# Side-chain replacements in a nanobody against a bacterial PC4-domain protein

A helical glutamate, met by three binder side chains in the starting model, was the most distinctive residue of this acidic site. The target was a bacterial transcriptional coactivator p15 (PC4) C-terminal domain-containing protein, possibly a single domain of it, and the binder was a nanobody. All structures and binding effects described here were computed, and none is an experimental finding.

Target sequence: MAETVEELTISYEEDGVVVTDELDKVILSKGAWATVLYKYRSWDKAKNGYGPVAFTIRRYRKQNGEYKQQSKFTISSEDQARKIIGALEGWIGKN

Starting nanobody: QVKLQESGGGLVQPGGSLRLSCASSVPISRFYFMGWYRQAPGKQRELVAGINRPGQTYYADSVKGRFTISRDDAKNTVFLQMNSLTTEDTAVYYCNAKSGTRTGYNSYWGQGTQVTVSS

The two are predicted to dock like this:
């Protein structure tokens, strides 16, 4: 996998197609444990094109000099993202 | 099969500039990440600049504001513009490209180009 957080990705290709297309990423935390938020789109074979933008949070632990993914959580739509944002802001207070 | 060829290294005075190029034998749109690493004698190889497919960039703190990475998909080439060079920038600079696979990734390296900053 990656030796640095900067190299972490969810993007991959298969048969010349970028199946998961990473559009952006935000490093939420870094160190022995890393948490990264990704913005991405997925290739839809049936449509011969990309589906809608989605978001995923991945957690990694550094083991033997490499980050290994430990868990993930996917936010599958803008609507879900806005509900999460609203809930978190309501609980902790927006500054 | 994938071949990366660096060019543009050389000897330059402190305060000077160099532009490194990395030409790929395959379309660079295949790679989720391309970057420049450097290795000075006795030191570990370090990532100095990276660029992903949509063009978002990363820079090491030691080069921020002085180095600029860019890509030209039509030429299958990634560039590193290095300005305000100091002797601390002396190293072999390596082009790197990464493509993801279902279970991991492939990593491709050029042979390196020497950058020497000396009066």
């Amino acid at each position: 996998m990656a030796e640095t957080v900067e190299e972490l990705t969810i993007s991959y290709e298969e048969d010349g197609v970028v199946v998961t297309d990473e559009l952006d990423k935000v490093i939420l935390s870094k160190g022995a444990w890393a948490t990264v938020l990704y913005k991405y789109r997925s290739w839809d074979k049936a449509k011969n094109g990309y589906g809608p933008v989605a978001f995923t949070i991945r957690r990694y632990r550094k083991q033997n000099g490499e980050y290994k993914q430990q868990s993930k959580f996917t936010i599958s739509s803008e609507d879900q993202a806005r509900k999460i944002i609203g809930a978190l802001e309501g609980w902790i207070g927006k500054n | 099969q994938v071949k990366l060829q660096e060019s543009g290294g050389g000897l330059v005075q402190p305060g000077g500039s160099l532009r490194l190029s990395c030409a790929s034998s395959v379309p660079i749109s295949r790679f989720y990440f391309m970057g420049w690493y450097r290795q000075a004698p006795g030191k570990q190889r370090e990532l100095v600049a990276g660029i992903n497919r949509p063009g978002q960039t990363y820079y090491a703190d030691s080069v921020k504001g002085r180095f600029t990475i860019s890509r030209d998909d039509a030429k299958n080439t990634v560039f590193l513009q290095m300005n305000s060079l100091t002797t601390e920038d002396t190293a072999v600079y390596y082009c790197n490209a990464k493509s993801g696979t279902r279970t991991g990734y492939n990593s491709y390296w050029g042979q390196g180009t020497q950058v020497t900053v000396s009066s």

Residues are numbered sequentially along each chain, not by an antibody scheme. The glutamate, target Glu7, packed against binder Phe33, hydrogen-bonded to Tyr37 and formed a salt bridge with Lys98. Binder CDR2 reached target Glu6, Val18, Asp21, Leu23 and Asp24, while the CDR3 backbone paired with target Glu13. Each candidate was built from, and compared with, the best design so far, called the template.

## Candidate 1: Y32W, Q56R and R102Y

The variant carrying Y32W, Q56R and R102Y was predicted to be affinity-lowering. In the template, binder Tyr32 (CDR1) packed on target Thr9, Gln56 (CDR2) hydrogen-bonded to target Asp24, and Arg102 (CDR3) grazed target Tyr12 and Glu14. The candidate could not be placed reliably on the target, so no single replacement could be blamed.

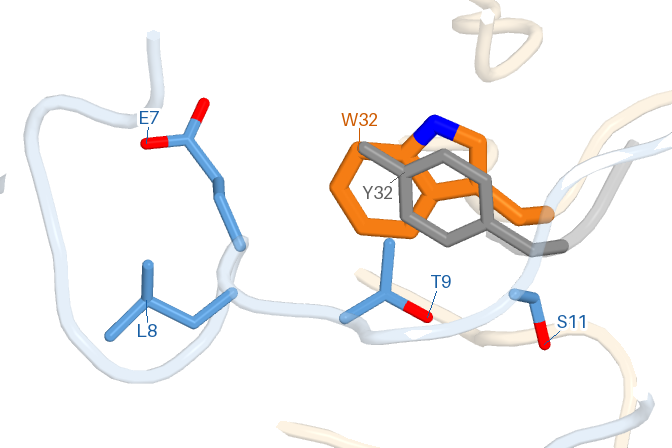
Y32W near target Glu7, Leu8, Thr9 and Ser11, with the old side chain gray, the new one orange and target residues blue. Only one of the repeated predictions is pictured each time, with dashes for its possible hydrogen bonds; some don't hold up in repeat predictions, and the text doesn't count them.

## Candidate 2: G100N and R102Q

Here G100N and R102Q, both in CDR3, raised predicted binding. Asn100 kept the glycine's backbone pairing with target Glu13 and added a hydrogen bond to the backbone of target Ser11. Where arginine had made only glancing contact, Gln102 formed a backbone hydrogen bond with target Tyr12, packed on Glu14 and hydrogen-bonded to Asp15. Amides can both donate and accept hydrogen bonds, which may suit this strand and the adjoining loop. The pair, whose contributions were not separated, entered the template.

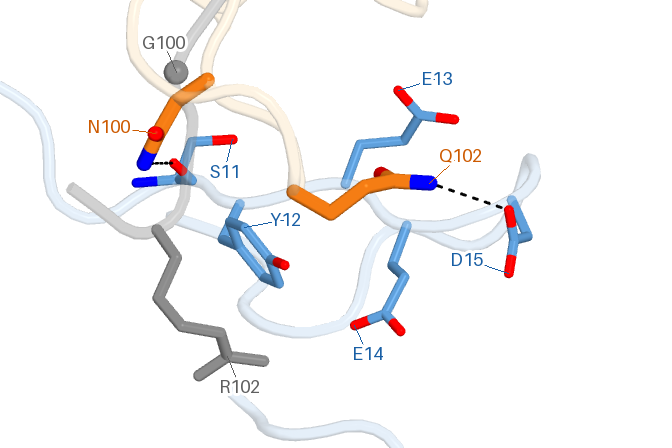
G100N and R102Q beside target Ser11 to Asp15, with the old binder laid onto the new pose.

## Candidate 3: Y58D

Applied to the template, Y58D was roughly neutral for modelled binding. Tyr58 in CDR2 had packed on target Glu6, whereas the short, acidic aspartate found no stable partner. Binder Phe33 and Tyr37 lost target Glu7, while Arg30 and Thr101 gained packing on target Gly16 and Glu13, perhaps in compensation. The template was retained.

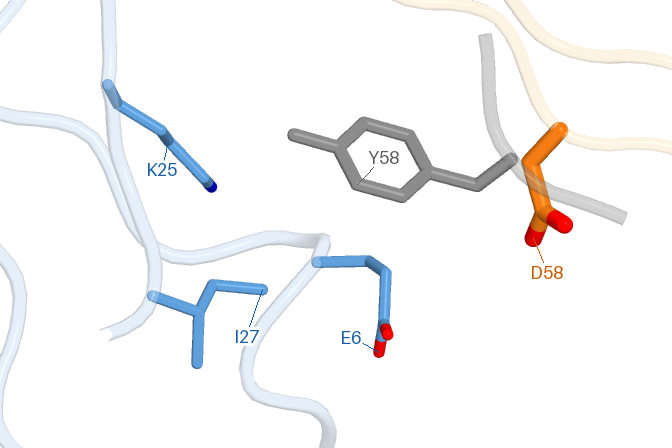
Y58D near target Glu6, Lys25 and Ile27.

## Candidate 4: F33N, P54R and Q56Y

For F33N, P54R and Q56Y together, predicted affinity went sharply down. Phe33 in CDR1 had packed on target Glu7. In CDR2, Pro54 had rested on target Glu22, Leu23 and Asp24, and Gln56 had hydrogen-bonded to target Asp24 and the Lys25 backbone. No dependable pose emerged, possibly because the helix and strand contacts were disturbed at once.

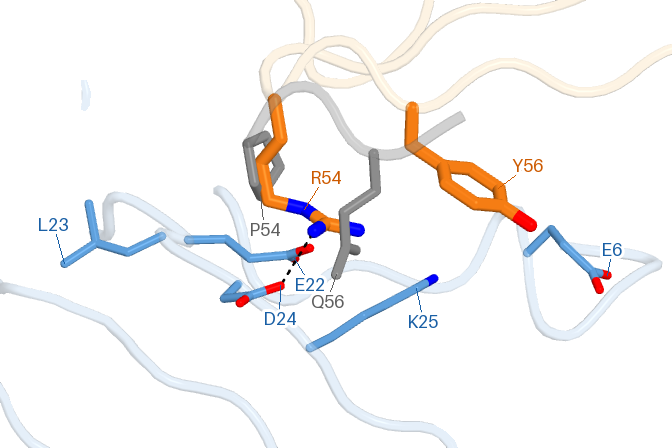
P54R and Q56Y with target Glu6 and Glu22 to Lys25.

## Candidate 5: Y32M, P54R and N100D

With Y32M, P54R and N100D, computed affinity probably sank far below the template's. Binder Tyr32 had packed on target Thr9, Pro54 on target Glu22 to Asp24, and Asn100 had bonded to the target backbone. The new arrangement was uncertain. Aspartate lacks asparagine's side-chain donor and arginine lacks proline's rigidity, but neither effect was isolated.

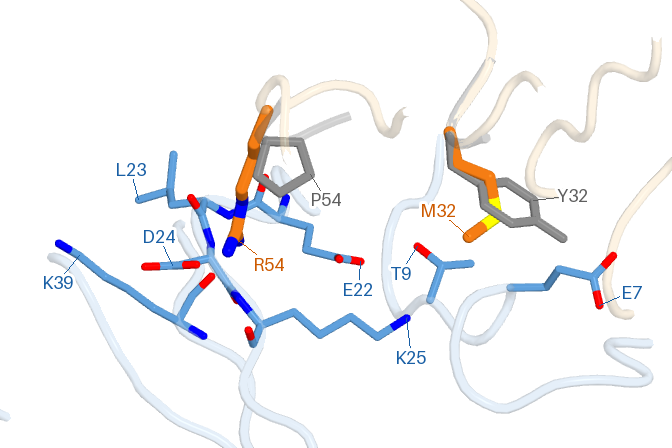
P54R and Y32M near target Glu7, Thr9, Glu22 to Lys25 and Lys39, with the variant laid onto the earlier design's pose.

## Candidate 6: Y32M and T101I

The Y32M and T101I variant had lower predicted affinity than the template. Met32 still packed on target Thr9. In CDR3, Ile101 packed on target Glu13, which threonine had only brushed. The contacts did not explain the decline, although both replacements removed a hydroxyl group beside polar target residues.

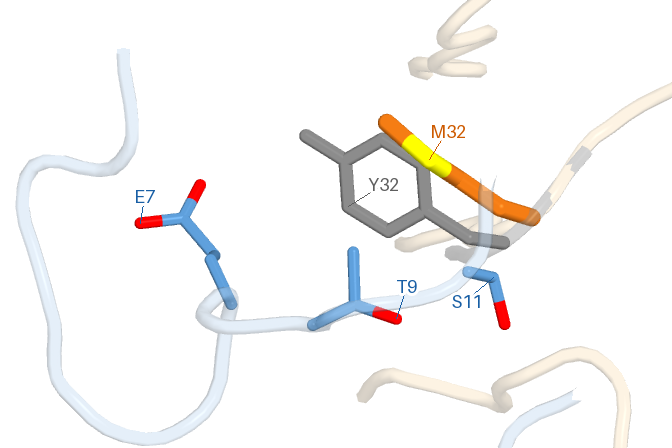
Y32M near target Glu7, Thr9 and Ser11.

## Candidate 7: Y32E, R53K and Q102L

The combination of Y32E, R53K and Q102L was predicted to be strongly affinity-lowering. Binder Arg53 in CDR2 had packed on target Val18 and formed a salt bridge with Asp21, while Tyr32 met target Thr9 and Gln102 met target Tyr12, Glu14 and Asp15. No reliable pose was found. Added negative charge near the acidic helix, or leucine's inability to make side-chain hydrogen bonds, may have contributed.

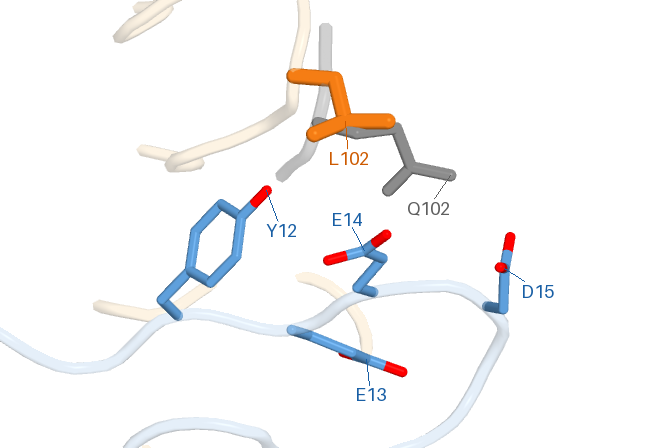
Q102L beside target Tyr12 to Asp15.

## Candidate 8: N100M

Here N100M alone greatly lowered predicted binding. Asn100 had hydrogen-bonded to the backbone at target Ser11 and Glu13, and with methionine the binder had no well-defined placement. Because glycine had supported the Glu13 pairing, the lost amide was probably not the whole cause. A long nonpolar side chain may fit poorly where the two backbones meet.

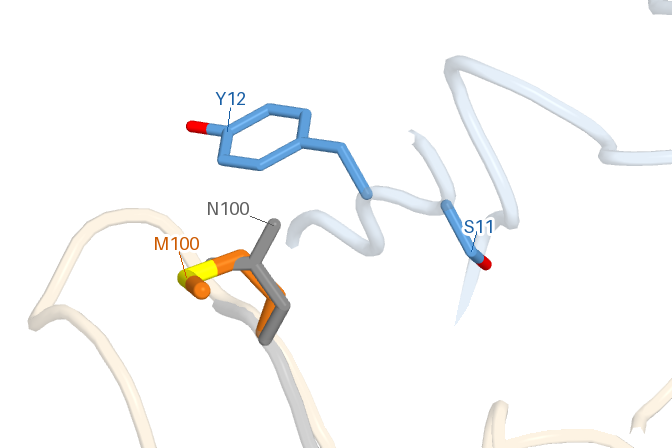
N100M beside target Ser11 and Tyr12.

## Candidate 9: Y32W

Applied to the template, Y32W left predicted binding about the same. The larger ring kept tyrosine's packing on target Thr9 and extended it to Ser11, while binder Arg53 traded its salt bridge with target Asp21 for a hydrogen bond to Ser11. This tolerance suggested that tryptophan alone had not caused candidate 1's decline. It was not adopted.

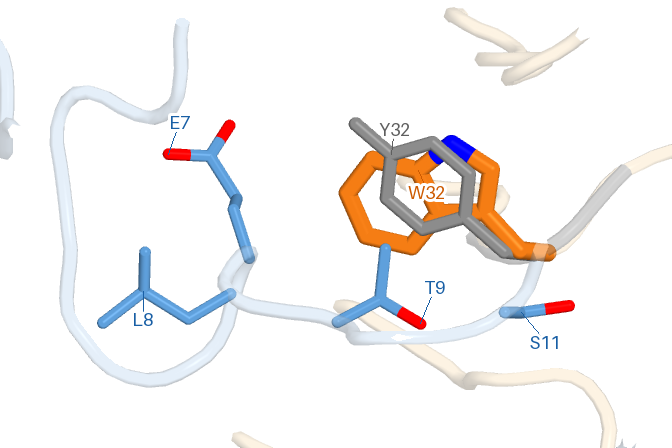
Y32W near target Glu7, Leu8, Thr9 and Ser11.

## Candidate 10: T101Y

For T101Y, modelled affinity went down. Tyrosine packed on target Glu13, where threonine had made only light contact, but binder Arg53 moved from target Asp21 to Ser11 and Pro54 lost target Glu22. As with isoleucine, added packing at position 101 accompanied a decline, suggesting that bulk there was unhelpful.

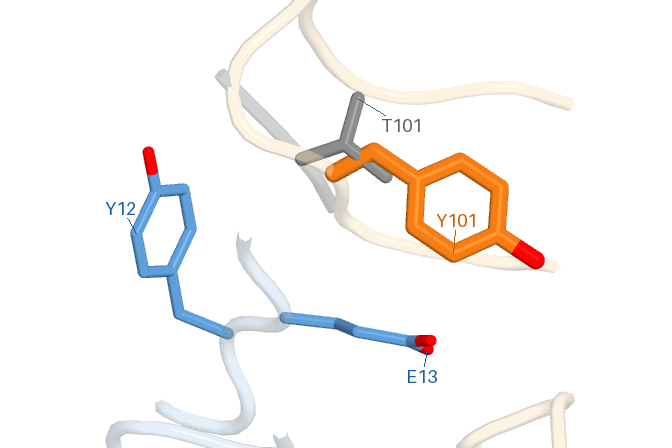
T101Y beside target Tyr12 and Glu13.

## Candidate 11: R53S

With R53S, predicted affinity probably stayed level with the template's. Serine gave up arginine's contacts with target Val18 and Asp21 and only skimmed Glu22. Binder Tyr37 and Lys98 also lost target Glu7. The contacts did not explain why these losses cost so little, but the Asp21 salt bridge appeared dispensable. Arg53 was kept.

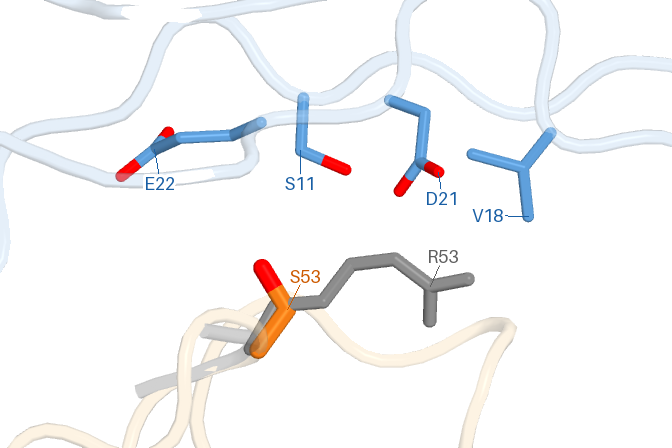
R53S near target Ser11, Val18, Asp21 and Glu22.

## Candidate 12: F33N and P54L

The F33N and P54L variant had lower computed affinity than the template. It removed the aromatic ring from target Glu7 and the proline from target Glu22 to Asp24, and its pose was unresolved. Proline may hold CDR2 in a shape that fits this strand, although it was never replaced alone.

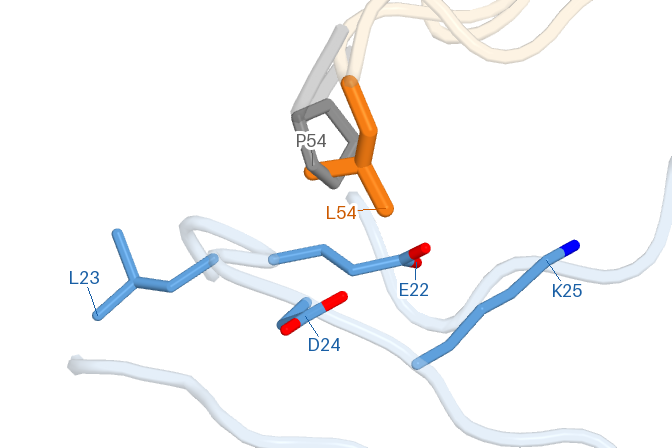
P54L beside target Glu22 to Lys25.

## Candidate 13: Q56V, Y58H and T101R

The variant carrying Q56V, Y58H and T101R was predicted to be affinity-lowering. Valine could not reproduce the side-chain hydrogen bonding of Gln56 at target Asp24 and Lys25. Histidine offered a smaller ring than Tyr58 to target Glu6, and arginine added bulk where Thr101 had grazed target Tyr12 and Glu13. Without a trustworthy pose, these explanations remained tentative.

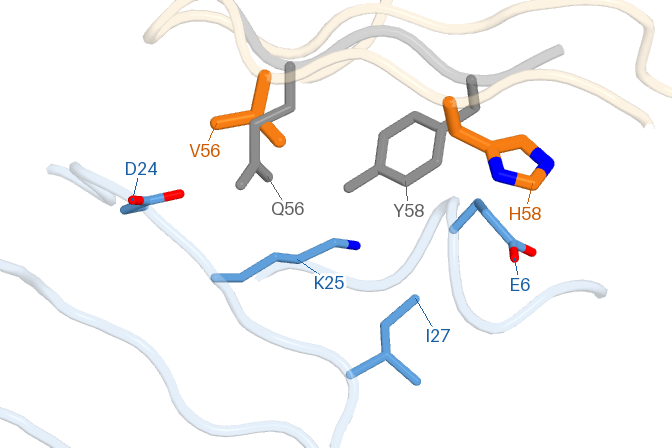
Y58H and Q56V near target Glu6, Asp24, Lys25 and Ile27.

## Candidate 14: Y105E

Here Y105E raised predicted binding. Tyr105 in CDR3 had packed on target Met1, whereas glutamate made no lasting contact. Binder Ser99 gained a hydrogen bond and packing with target Glu13, and Arg30 reached target Gly16, while Phe33 and Tyr37 lost target Glu7. The benefit was therefore probably indirect, perhaps letting CDR3 settle against the strand. This candidate became the template.

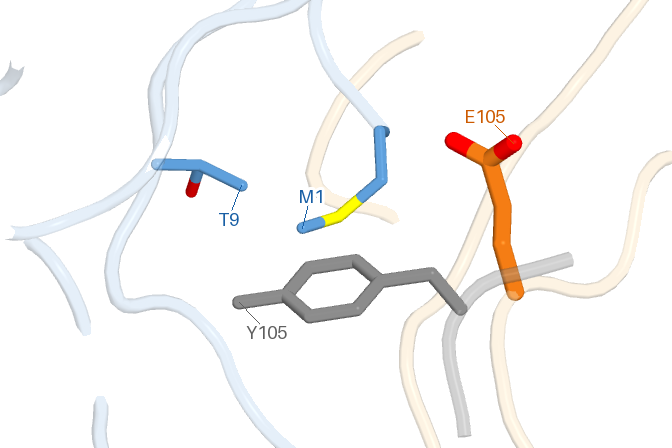
Y105E near target Met1 and Thr9.

## Candidate 15: F33W, T57R and Y58P

Applied to the template, F33W, T57R and Y58P strongly favored modelled binding. None of the three old residues held a steady contact in that template. Trp33 now packed on target Glu6 and Glu7, and Pro58 on Glu6, while Arg57 in CDR2 stayed unengaged. Binder Tyr37 regained its hydrogen bond to target Glu7, and Arg53 switched from target Asp21 to Ser11.

The broad indole and compact proline plausibly covered the aliphatic parts of the glutamates, leaving the carboxylates free for polar partners. No replacement could be credited individually, and all three entered the template.

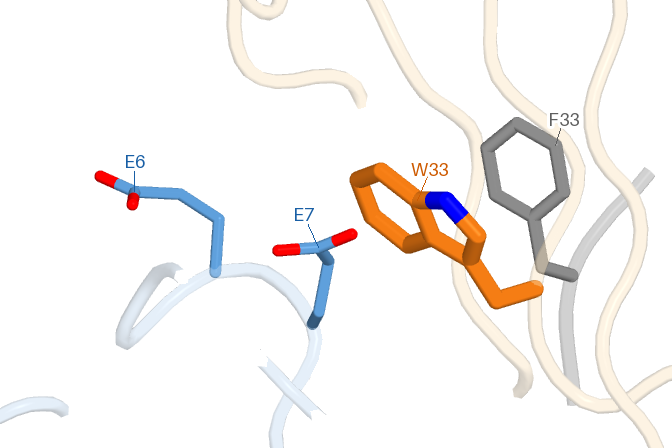
F33W beside target Glu6 and Glu7.

## Candidate 16: Y32F

For Y32F, predicted affinity was essentially flat. Phenylalanine kept the packing on target Thr9 but not on Ser11, and binder Lys98 lost its salt bridge with target Glu7. Together with Y32W, this suggested that an aromatic ring sufficed without the hydroxyl. Tyr32 was retained.

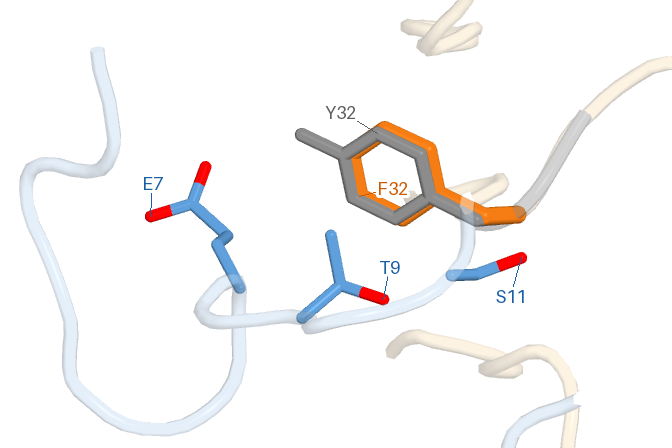
Y32F near target Glu7, Thr9 and Ser11.

## Candidate 17: P58L, T101S and Q102L

With P58L, T101S and Q102L, predicted affinity probably fell far below the template's. Leu58 reached target Thr4 as well as Glu6, but Ser101 largely lost threonine's packing on target Glu13. Leu102 packed on target Tyr12 and Glu14 without glutamine's hydrogen bonds to Tyr12 and Asp15. Binder Tyr37 and Gln56 also lost their bonds to target Glu7 and Asp24. The new packing apparently could not offset these losses.

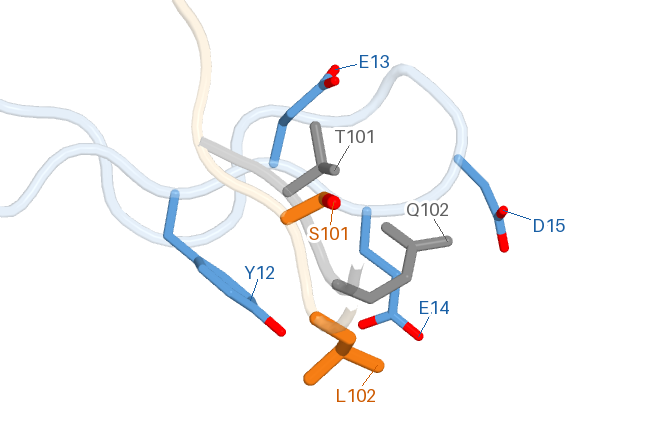
Q102L and T101S beside target Tyr12 to Asp15.

## The final design

Candidate 15 was the best design overall, with a confidently modelled interface and far better predicted binding than the starting nanobody. It carried F33W, T57R, Y58P, G100N, R102Q and Y105E.

Final nanobody: QVKLQESGGGLVQPGGSLRLSCASSVPISRFYWMGWYRQAPGKQRELVAGINRPGQRPYADSVKGRFTISRDDAKNTVFLQMNSLTTEDTAVYYCNAKSNTQTGENSYWGQGTQVTVSS

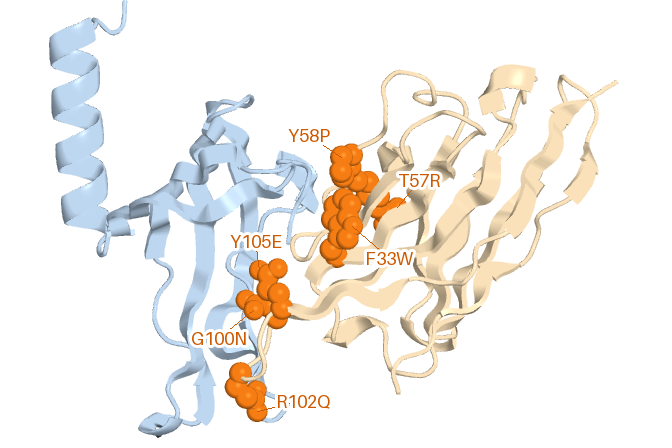
The whole final complex, with the target pale blue, the binder pale orange and side chains that differ from the start as orange spheres.

## What the predictions favored

At target Glu6 and Glu7, the predictions favored ring packing from binder Trp33 and Pro58, with Tyr37 and Lys98 as polar partners for Glu7. Framework Arg45 added a salt bridge to target Glu3. Over target Thr9, tyrosine, phenylalanine and tryptophan served about equally at binder position 32.

From target Ser11 to Asp15, they favored hydrogen bonding, much of it to the backbone, from the amide-bearing Asn100 and Gln102, with a modestly sized Thr101 between them. At target Glu22 to Lys25, the favored partners were binder Pro54 for packing and Gln56 for hydrogen bonds, although neither was tested alone. The salt bridge to target Asp21 was dispensable, and glutamate at binder position 105 was preferred to a tyrosine on target Met1.

The clearest replacements to avoid were methionine at binder position 100 and tyrosine at 101. Asparagine at 33, leucine at 102 and every replacement at 54 or 56 appeared only in disfavored combinations, so the evidence against each was weaker.